A nanobody against a Desulfurivibrio FabA/FabZ dehydratase

The target was beta-hydroxyacyl-(acyl-carrier-protein) dehydratase FabA/FabZ from Desulfurivibrio.

Target sequence: MLSLEEGLRQSLRSWRREQQDEEGMWLVGDYCFAPEFPGFAGHFPDLPILPAVVQLAAVRQLAELAVAGKLLTVGCRGAKFRGMVRPQELLTVSLHLVPRGEATGWQAKFKLTKDGGLVAGGKLDLRPLNPVVT

Starting nanobody, numbered sequentially along the chain: QVQLQESGGGLVQAGGSLRLSCAASGNIYSIEYMGWYRQAPGKEREFVAGIWDKGLKAYADSVKGRFTISRDNAKNTVYLQMNSLKPEDTAVYYCAVVARVSSSSLVPEAYWGQGTQVTVSS

Backbone model:
């Protein structure tokens, strides 16, 4: 069975850096979720809609590629969820990733769009999470 | 595939300096990011410094002003100059890169080095 993290990674179709400024970098990733993506499970029978928590997980995952490591979401501010994402729709995740001066992290100001329309926006506070090496 | 070779670790007295290097080799089309991380015994791995392909740099607060990251794109090599070292800097230091192995790679991959020990004695 495919885990949520594995499903998210398989759903990421492209990752690119758009631009840098003095504060950080602008990242864009395109996601497309198959009907069997585990993030739809139970949400909702006969009407699969991508849950908000999974949308936030995609933002974190996109940022993880920029910093070569696992990140932990430690805060979420101003998040608004305004559009639905269904299977096989193209979801564009845009974020401005800024290193924090507080020793352990990153801020991601994110916007998710579908067909040019706003799906979600907000800010995540992220810090490094090191996996146990085996 | 991409291989990373770290060097420059060792034992140094508090207040001293070390310079770490990490060279990336193998099938490399582009390197988006190179960074340094460290892990002290009993602690989680933490971010130290990172540098992106167009020169943006980032530092953990605990090393800002003491450590300097740089890269030589012609050699696919990242450096970490560590000055004013403290016993708290003792750790295994890991190099990481995010790279594409071909022009057709739509999603880059992360690669990690084996680590190099830095020990700062008082």
């Amino acid at each position: 069975m495919l885990s949520l993290e594995e499903g998210l990674r398989q759903s990421l179709r492209s990752w690119r850096r758009e631009q840098q400024d003095e504060e950080g970098m602008w990242l864009v990733g395109d996601y497309c979720f198959a009907p069997e993506f585990p993030g739809f499970a139970g949400h909702f029978p006969d009407l699969p809609i991508l849950p908000a928590v999974v949308q936030l997980a995609a933002v974190r995952q996109l940022a993880e590629l920029a910093v070569a490591g696992k990140l932990l979401t430690v805060g979420c501010r101003g998040a608004k969820f305004r559009g639905m994402v269904r299977p096989q729709e193209l979801l564009t995740v845009s974020l401005h990733l800024v290193p924090r001066g507080e020793a352990t992290g990153w801020q991601a100001k994110f916007k998710l769009t579908k067909d040019g329309g706003l799906v979600a926006g907000g800010k995540l506070d992220l810090r490094p999470l090191n996996p146990v090496v085996t | 595939q991409v291989q990373l070779q770290e060097s420059g670790g060792g034992l140094v007295q508090a207040g001293g300096s070390l310079r770490l290097s990490c060279a990336a080799s193998g099938n490399i089309y582009s390197i988006e990011y190179m960074g340094w991380y460290r892990q002290a015994p009993g602690k989680e791995r933490e971010f130290v410094a990172g540098i992106w392909d167009k020169g943006l740099k980032a530092y953990a607060d605990s090393v800002k002003g003491r450590f300097t990251i740089s890269r030589d794109n012609a050699k696919n090599t990242v450096y970490l100059q560590m000055n004013s070292l403290k016993p708290e800097d003792t750790a295994v230091y890991y190099c990481a890169v995010v790279a594409r192995v071909s022009s057709s790679s739509l999603v880059p991959e992360a690669y990690w080095g084996q680590g190099t020990q830095v020990t700062v004695s008082s």

All structures and outcomes described here were predicted by computation, not measured.

Step 1. With Glu32Arg and Arg100Asp, the binder was predicted to form its complex less readily than the starting design. Binder Glu32, in CDR1, had rested against target Trp15, while Arg100, in CDR3, had hydrogen-bonded to that tryptophan's backbone. The variant could not be placed reliably, so the effects of the two charge reversals remained unresolved.

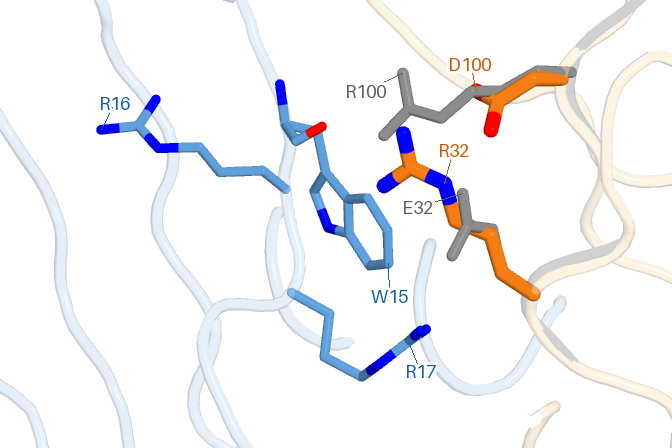
Glu32Arg and Arg100Asp overlaid on the earlier pose near target Trp15 and Arg17, with old side chains gray, new ones orange and target residues blue. Only one of the repeated predictions is pictured each time, with dashes for its possible hydrogen bonds; the discussion ignores those that don't recur across predictions.

Step 2. Introduced into the starting binder, Leu56Asp, Tyr59Trp and Leu106Tyr were a large setback for predicted binding. Binder Leu56, in CDR2, had packed against target Gln20 and Gly24, and binder Leu106, in CDR3, had touched target Ser14 and paired backbones with Trp15. Binder Tyr59 had no steady partner. No dependable pose emerged, but charge or extra bulk may have suited the leucine sites poorly.

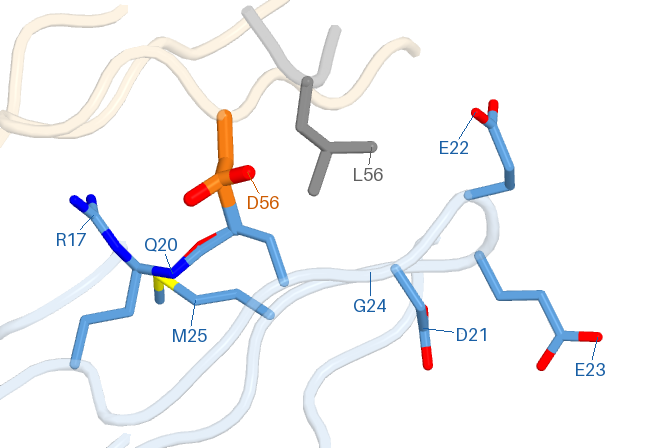
Leu56Asp beside the target stretch from Gln20 to Met25.

Step 3. The Lys54Asp, Val107Glu and Glu109Tyr changes seemed to hurt modelled binding badly. Binder Lys54 had sat near the like charge of target Arg17, which an aspartate could in principle attract. However, the other mutations put a charge where binder Val107 had met target Leu12 and Ser14, and removed the acid paired with target Arg9. Without a trustworthy pose, these effects could not be separated.

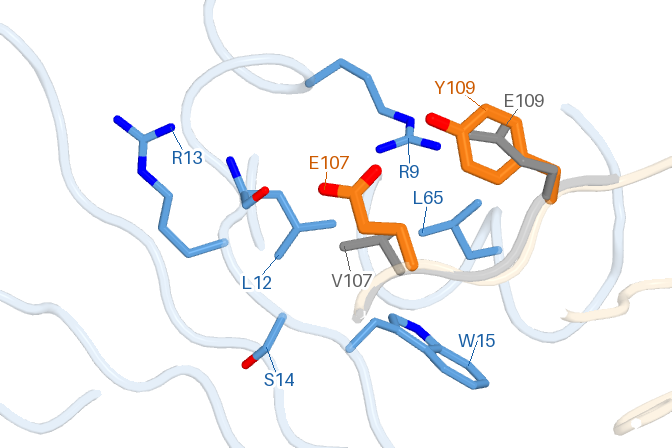
Val107Glu and Glu109Tyr overlaid on the earlier pose near target Arg9, Leu12 and Ser14.

Step 4. In the mutant carrying Glu32Asn, Val98Leu and Glu109Tyr, predicted binding was diminished. Binder Val98 had fitted against target Leu65 and Ala68, and binder Glu32 against target Trp15. The acid facing target Arg9 was again removed, but the variant's placement was too uncertain to identify a cause. The starting sequence remained the best design so far.

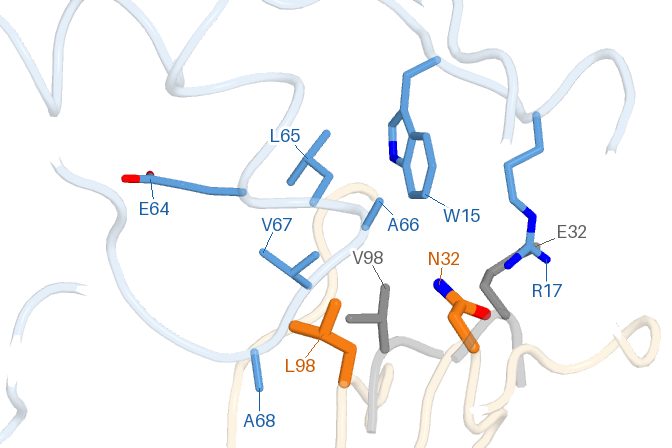
Val98Leu and Glu32Asn with target Trp15, Leu65 and Ala68.

Step 5. For Glu32Asp, Tyr33Phe and Ala110Asn, computed affinity improved on the best design so far, and all three were kept. Binder Phe33 lay against target Val67 and Ala68 as the tyrosine had, suggesting that the hydroxyl was dispensable. Binder Asn110 retained contact with target Ala68, while the shorter Asp32 only grazed target Trp15 and Arg17. These modest differences did not explain the gain.

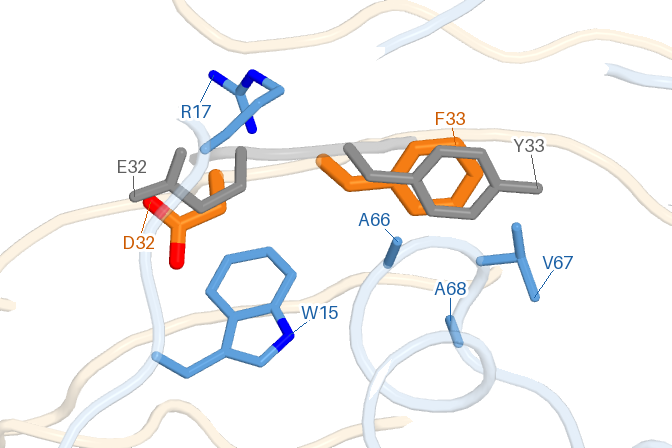
Tyr33Phe and Glu32Asp with target Trp15, Arg17, Val67 and Ala68.

Step 6. After Leu56Ser, Arg100Met and Leu106Ile, the complex was expected to form far less readily. Binder Leu56 had leaned on target Gln20 and Gly24, and binder Arg100 and Leu106 had both hydrogen-bonded to the backbone of target Trp15. Serine offers less packing surface, methionine lacks arginine's donors, and isoleucine branches closer to the backbone. Any of these could have mattered, as no reliable pose was found.

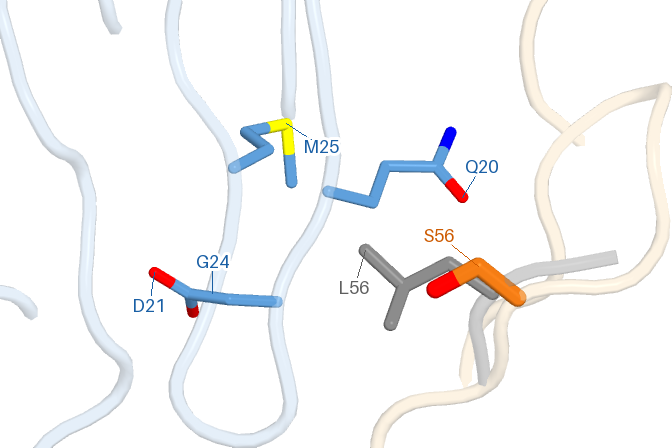
Leu56Ser overlaid on the earlier pose near target Gln20, Gly24 and Met25.

Step 7. Introduced together, Val98Lys and Asn110Thr were an improvement for predicted binding and were carried forward. Where valine had touched target Ala68, binder Lys98 lay along target Leu65 and Val67 and hydrogen-bonded to the backbone of Glu64. Its amine plausibly suited the exposed carbonyls typical of a helix end. Binder Thr110 kept contact with target Ala68 and added packing and a hydrogen bond at the Gly69 backbone. Either mutation might have driven the gain, which came although binder Phe33 lost its packing.

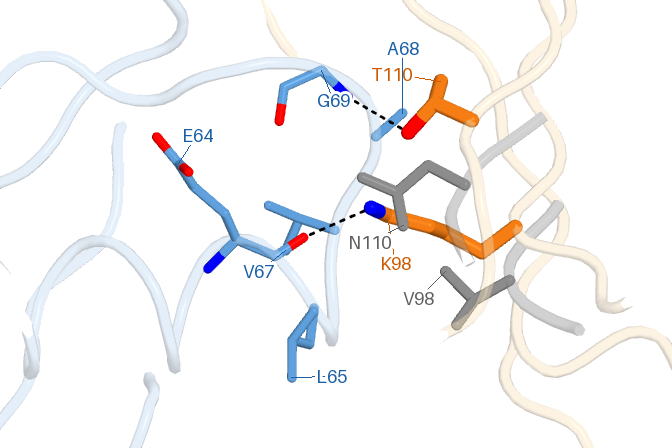
Val98Lys and Asn110Thr with target Glu64, Leu65, Val67, Ala68 and Gly69.

Step 8. The Lys54Arg and Arg100Lys changes appeared to weaken computed binding. Both conserved charge, yet the binder shifted on the target. Its residue 54 went from brushing target Gln19 to engaging Gln20, and its residue 100 from brushing target Trp15 to lying near the positive Arg17. That repulsion, or lost framework contacts with target Thr104, Trp106 and Pro128, may have outweighed a new salt bridge from binder Asp32 to target Arg17.

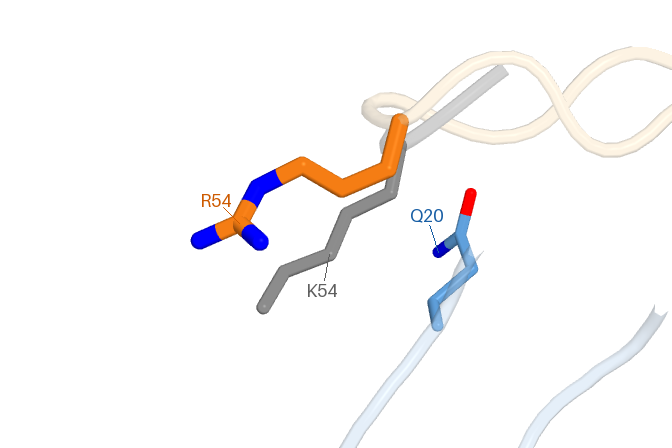
Lys54Arg beside target Gln20, with the earlier binder overlaid on the new pose.

Step 9. In the Val97Ile, Ser104Thr and Glu109Asp mutant, predicted binding was enhanced, making it the best design so far. None of these CDR3 residues made a substantial contact: Ile97 grazed target Ala68, binder Thr104 had no steady partner, and Asp109 gave up an already faint contact with target Arg9. The benefit may have been indirect, since binder Asp32 gained a salt bridge to target Arg17 and binder Phe33 returned to target Val67.

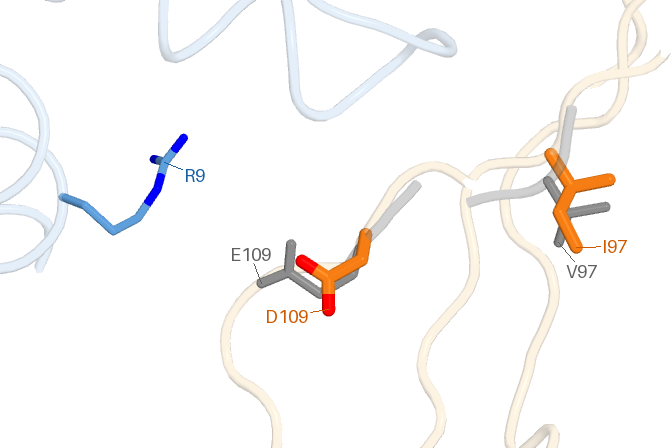
Val97Ile and Glu109Asp with target Arg9.

Step 10. With Asp32Gln and Lys57Arg, computed affinity declined from the best design so far. Binder Gln32 still lay against target Arg17 but, being neutral, could not keep the salt bridge, a plausible source of the loss. However, binder position 57 also lost its light touch on target Glu22, and binder Leu56 let go of target Gln19.

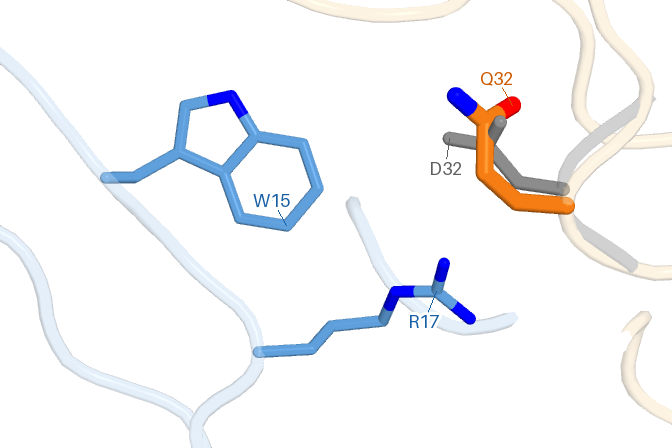
Asp32Gln beside target Trp15 and Arg17.

Step 11. Once the binder underwent Asp32Glu, Trp52Val and Leu106Asn, its complex was predicted to form far less readily. Binder Trp52, in CDR2, had packed against target Met25 and Trp106 and hydrogen-bonded to the backbone of Ala66. Valine has neither that reach nor a side-chain donor. Asparagine also put a polar group where binder Leu106 had met target Leu12 and Trp15. Lost hydrophobic packing was a likely cause, though no firm pose supported it.

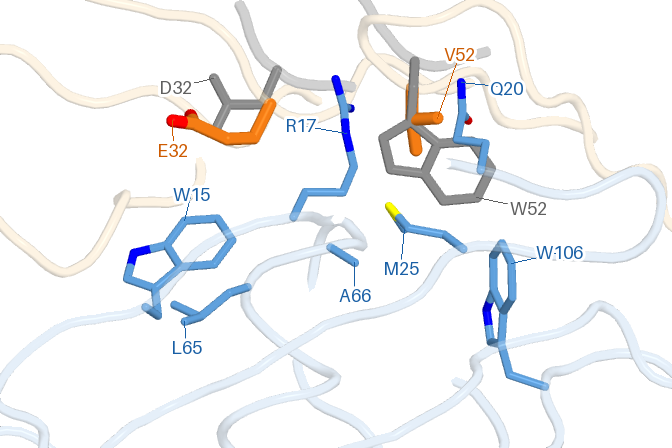
Trp52Val and Asp32Glu with target Arg17, Met25, Ala66 and Trp106.

Step 12. Placed in the best design so far, Asp32Glu, Arg100Trp and Leu106Val were a major setback for modelled binding. Binder Glu32 preserved the salt bridge to target Arg17, and binder Trp100 made fuller contact with target Trp15 than arginine had. Binder Val106, however, lost target Leu12 and the hydrogen bond to Trp15, which it now scarcely reached. This suggested that leucine's length mattered, without isolating it.

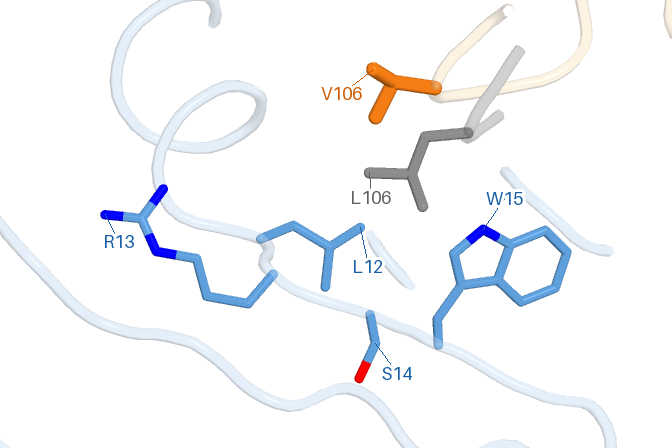
Leu106Val beside the target stretch from Leu12 to Trp15.

Step 13. The Leu56Ala, Ala58Tyr and Tyr59Asp changes seemed to hurt predicted binding greatly. Binder Leu56 had spanned target Gln19, Glu22, Gly24 and Met25, whereas alanine met only Gln20. Binder Tyr58 gained hydrogen bonds to the backbone of target Asp21 and Gly24, but binder positions 52 and 58 both lost target Trp106, and Asp59 made no steady contact. The new polar bonds apparently could not replace the lost packing.

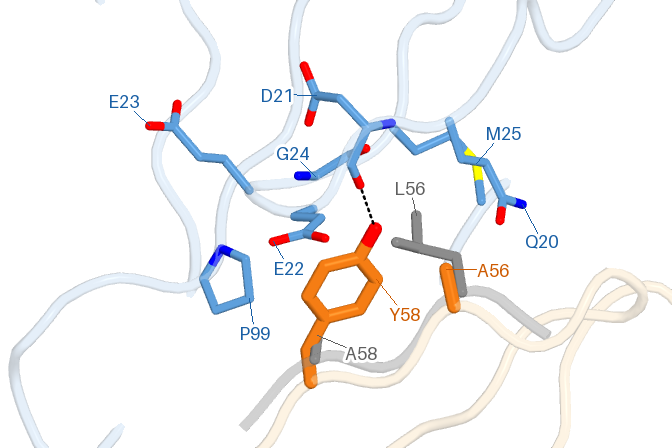
Ala58Tyr and Leu56Ala with target Gln20, Asp21, Gly24 and Pro99.

Step 14. In the mutant bearing Asp53Asn, Lys54Asp and Lys98Leu, expected binding was sharply diminished. Binder Asp53 had formed a salt bridge with target Arg17, and binder Lys98 had hydrogen-bonded to the backbone of target Glu64 and Val67. Neither replacement could reproduce those bonds. Binder Lys54 had only skimmed target Gln19. No convincing pose was available to show which change mattered.

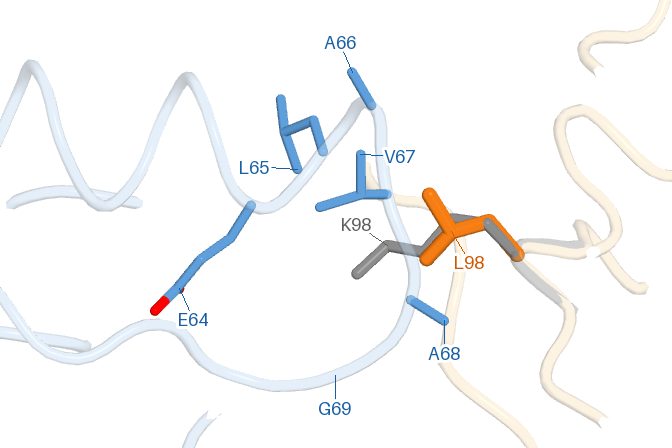
Lys98Leu overlaid on the earlier pose near target Glu64, Leu65 and Val67.

Step 15. For Trp52Val and Lys98Met, computed affinity fell far below that of the best design so far. Methionine approaches lysine in length but lacks an amine to offer the target backbone, while valine removed the ring that had met target Met25 and Trp106. The binding arrangement was uncertain, and either loss might have sufficed.

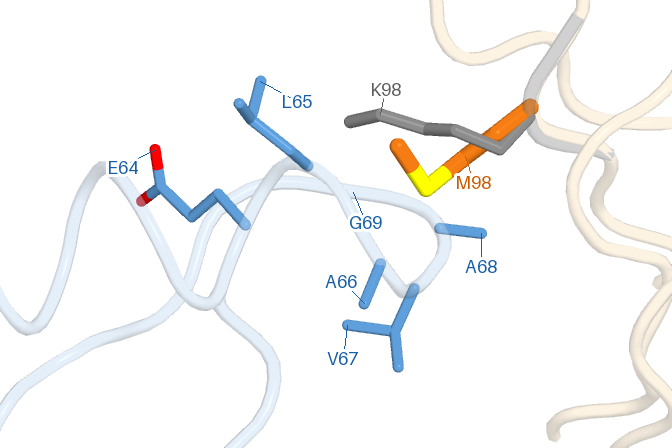
Lys98Met overlaid on the earlier pose along target Glu64 to Gly69.

Step 16. With Leu56Phe, Arg100Lys and Thr110Ile, the complex was predicted to form much less readily. Isoleucine lacked the hydroxyl that binder Thr110 had offered to target Gly69, and a rigid ring in place of binder Leu56 may have crowded the target loop around Gly24. Binder Arg100 had been only marginally in contact with target Trp15. The variant had no reliable placement, leaving these explanations tentative.

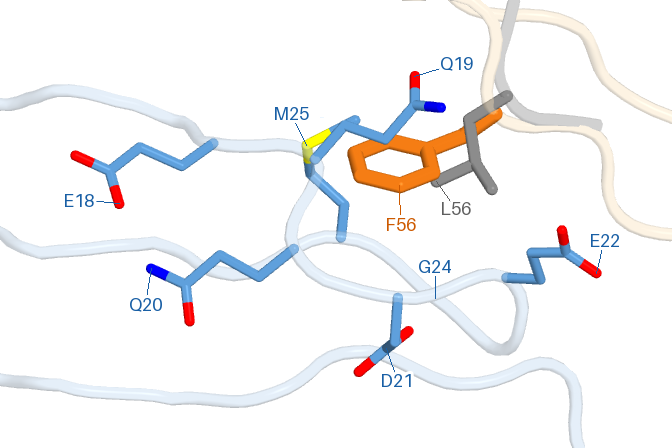
Leu56Phe overlaid on the earlier pose near target Gln19, Glu22, Gly24 and Met25.

Step 17. Introduced into the binder, Asp32Tyr, Asp53Ser and Lys98Gly were a severe setback for predicted binding. They removed both acids paired with target Arg17, along with the side chain that had reached target Glu64, Leu65 and Val67. Losing polar anchors at both sites probably contributed, although the variant's position remained unresolved.

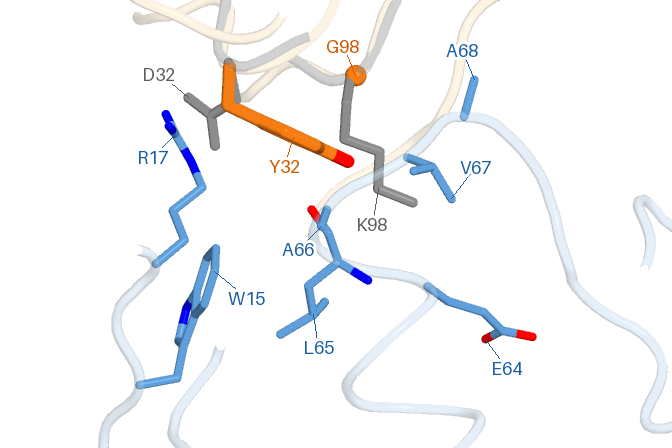
Lys98Gly and Asp32Tyr overlaid on the earlier pose near target Arg17, Glu64 and Val67.

The best design overall came from step 9 and was predicted to bind far better than the start, with a confidently modelled interface. It combined Glu32Asp, Tyr33Phe, Val97Ile, Val98Lys, Ser104Thr, Glu109Asp and Ala110Thr.

Final sequence: QVQLQESGGGLVQAGGSLRLSCAASGNIYSIDFMGWYRQAPGKEREFVAGIWDKGLKAYADSVKGRFTISRDNAKNTVYLQMNSLKPEDTAVYYCAIKARVSSTSLVPDTYWGQGTQVTVSS

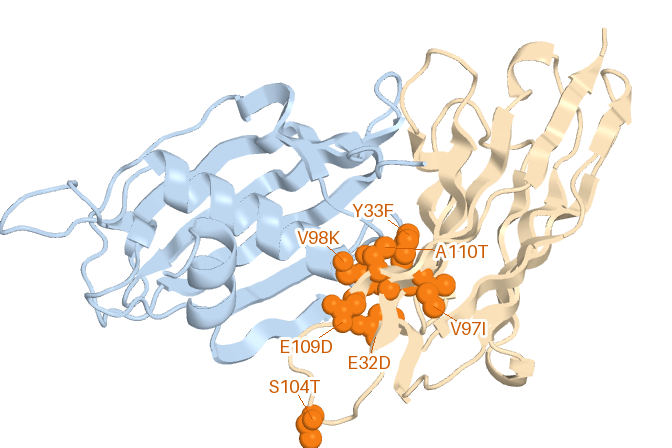
The whole final complex, with the target pale blue, the binder pale orange and side chains differing from the start as orange spheres.

The predictions favored a binder that offered hydrogen-bond donors to the target backbone from Glu64 to Gly69, through its Tyr37, Trp52, Lys98 and Thr110, with Phe33 packed alongside. They also favored acids at binder positions 32 and 53, facing target Arg17. Hydrophobic contact rested on binder Trp52, Phe47 and a small Ala58 around target Trp106, on binder Leu56 against the target's Gln19 to Met25 stretch, and on binder Leu106 against target Leu12 and Trp15.

The predictions disfavored variants that replaced either of those binder leucines, shrank Trp52, neutralized the acids or removed the Lys98 amine. Variants replacing binder Arg100 also fared worse, despite its slight final contact. Because every mutation came with others, these preferences remained inferences from combinations.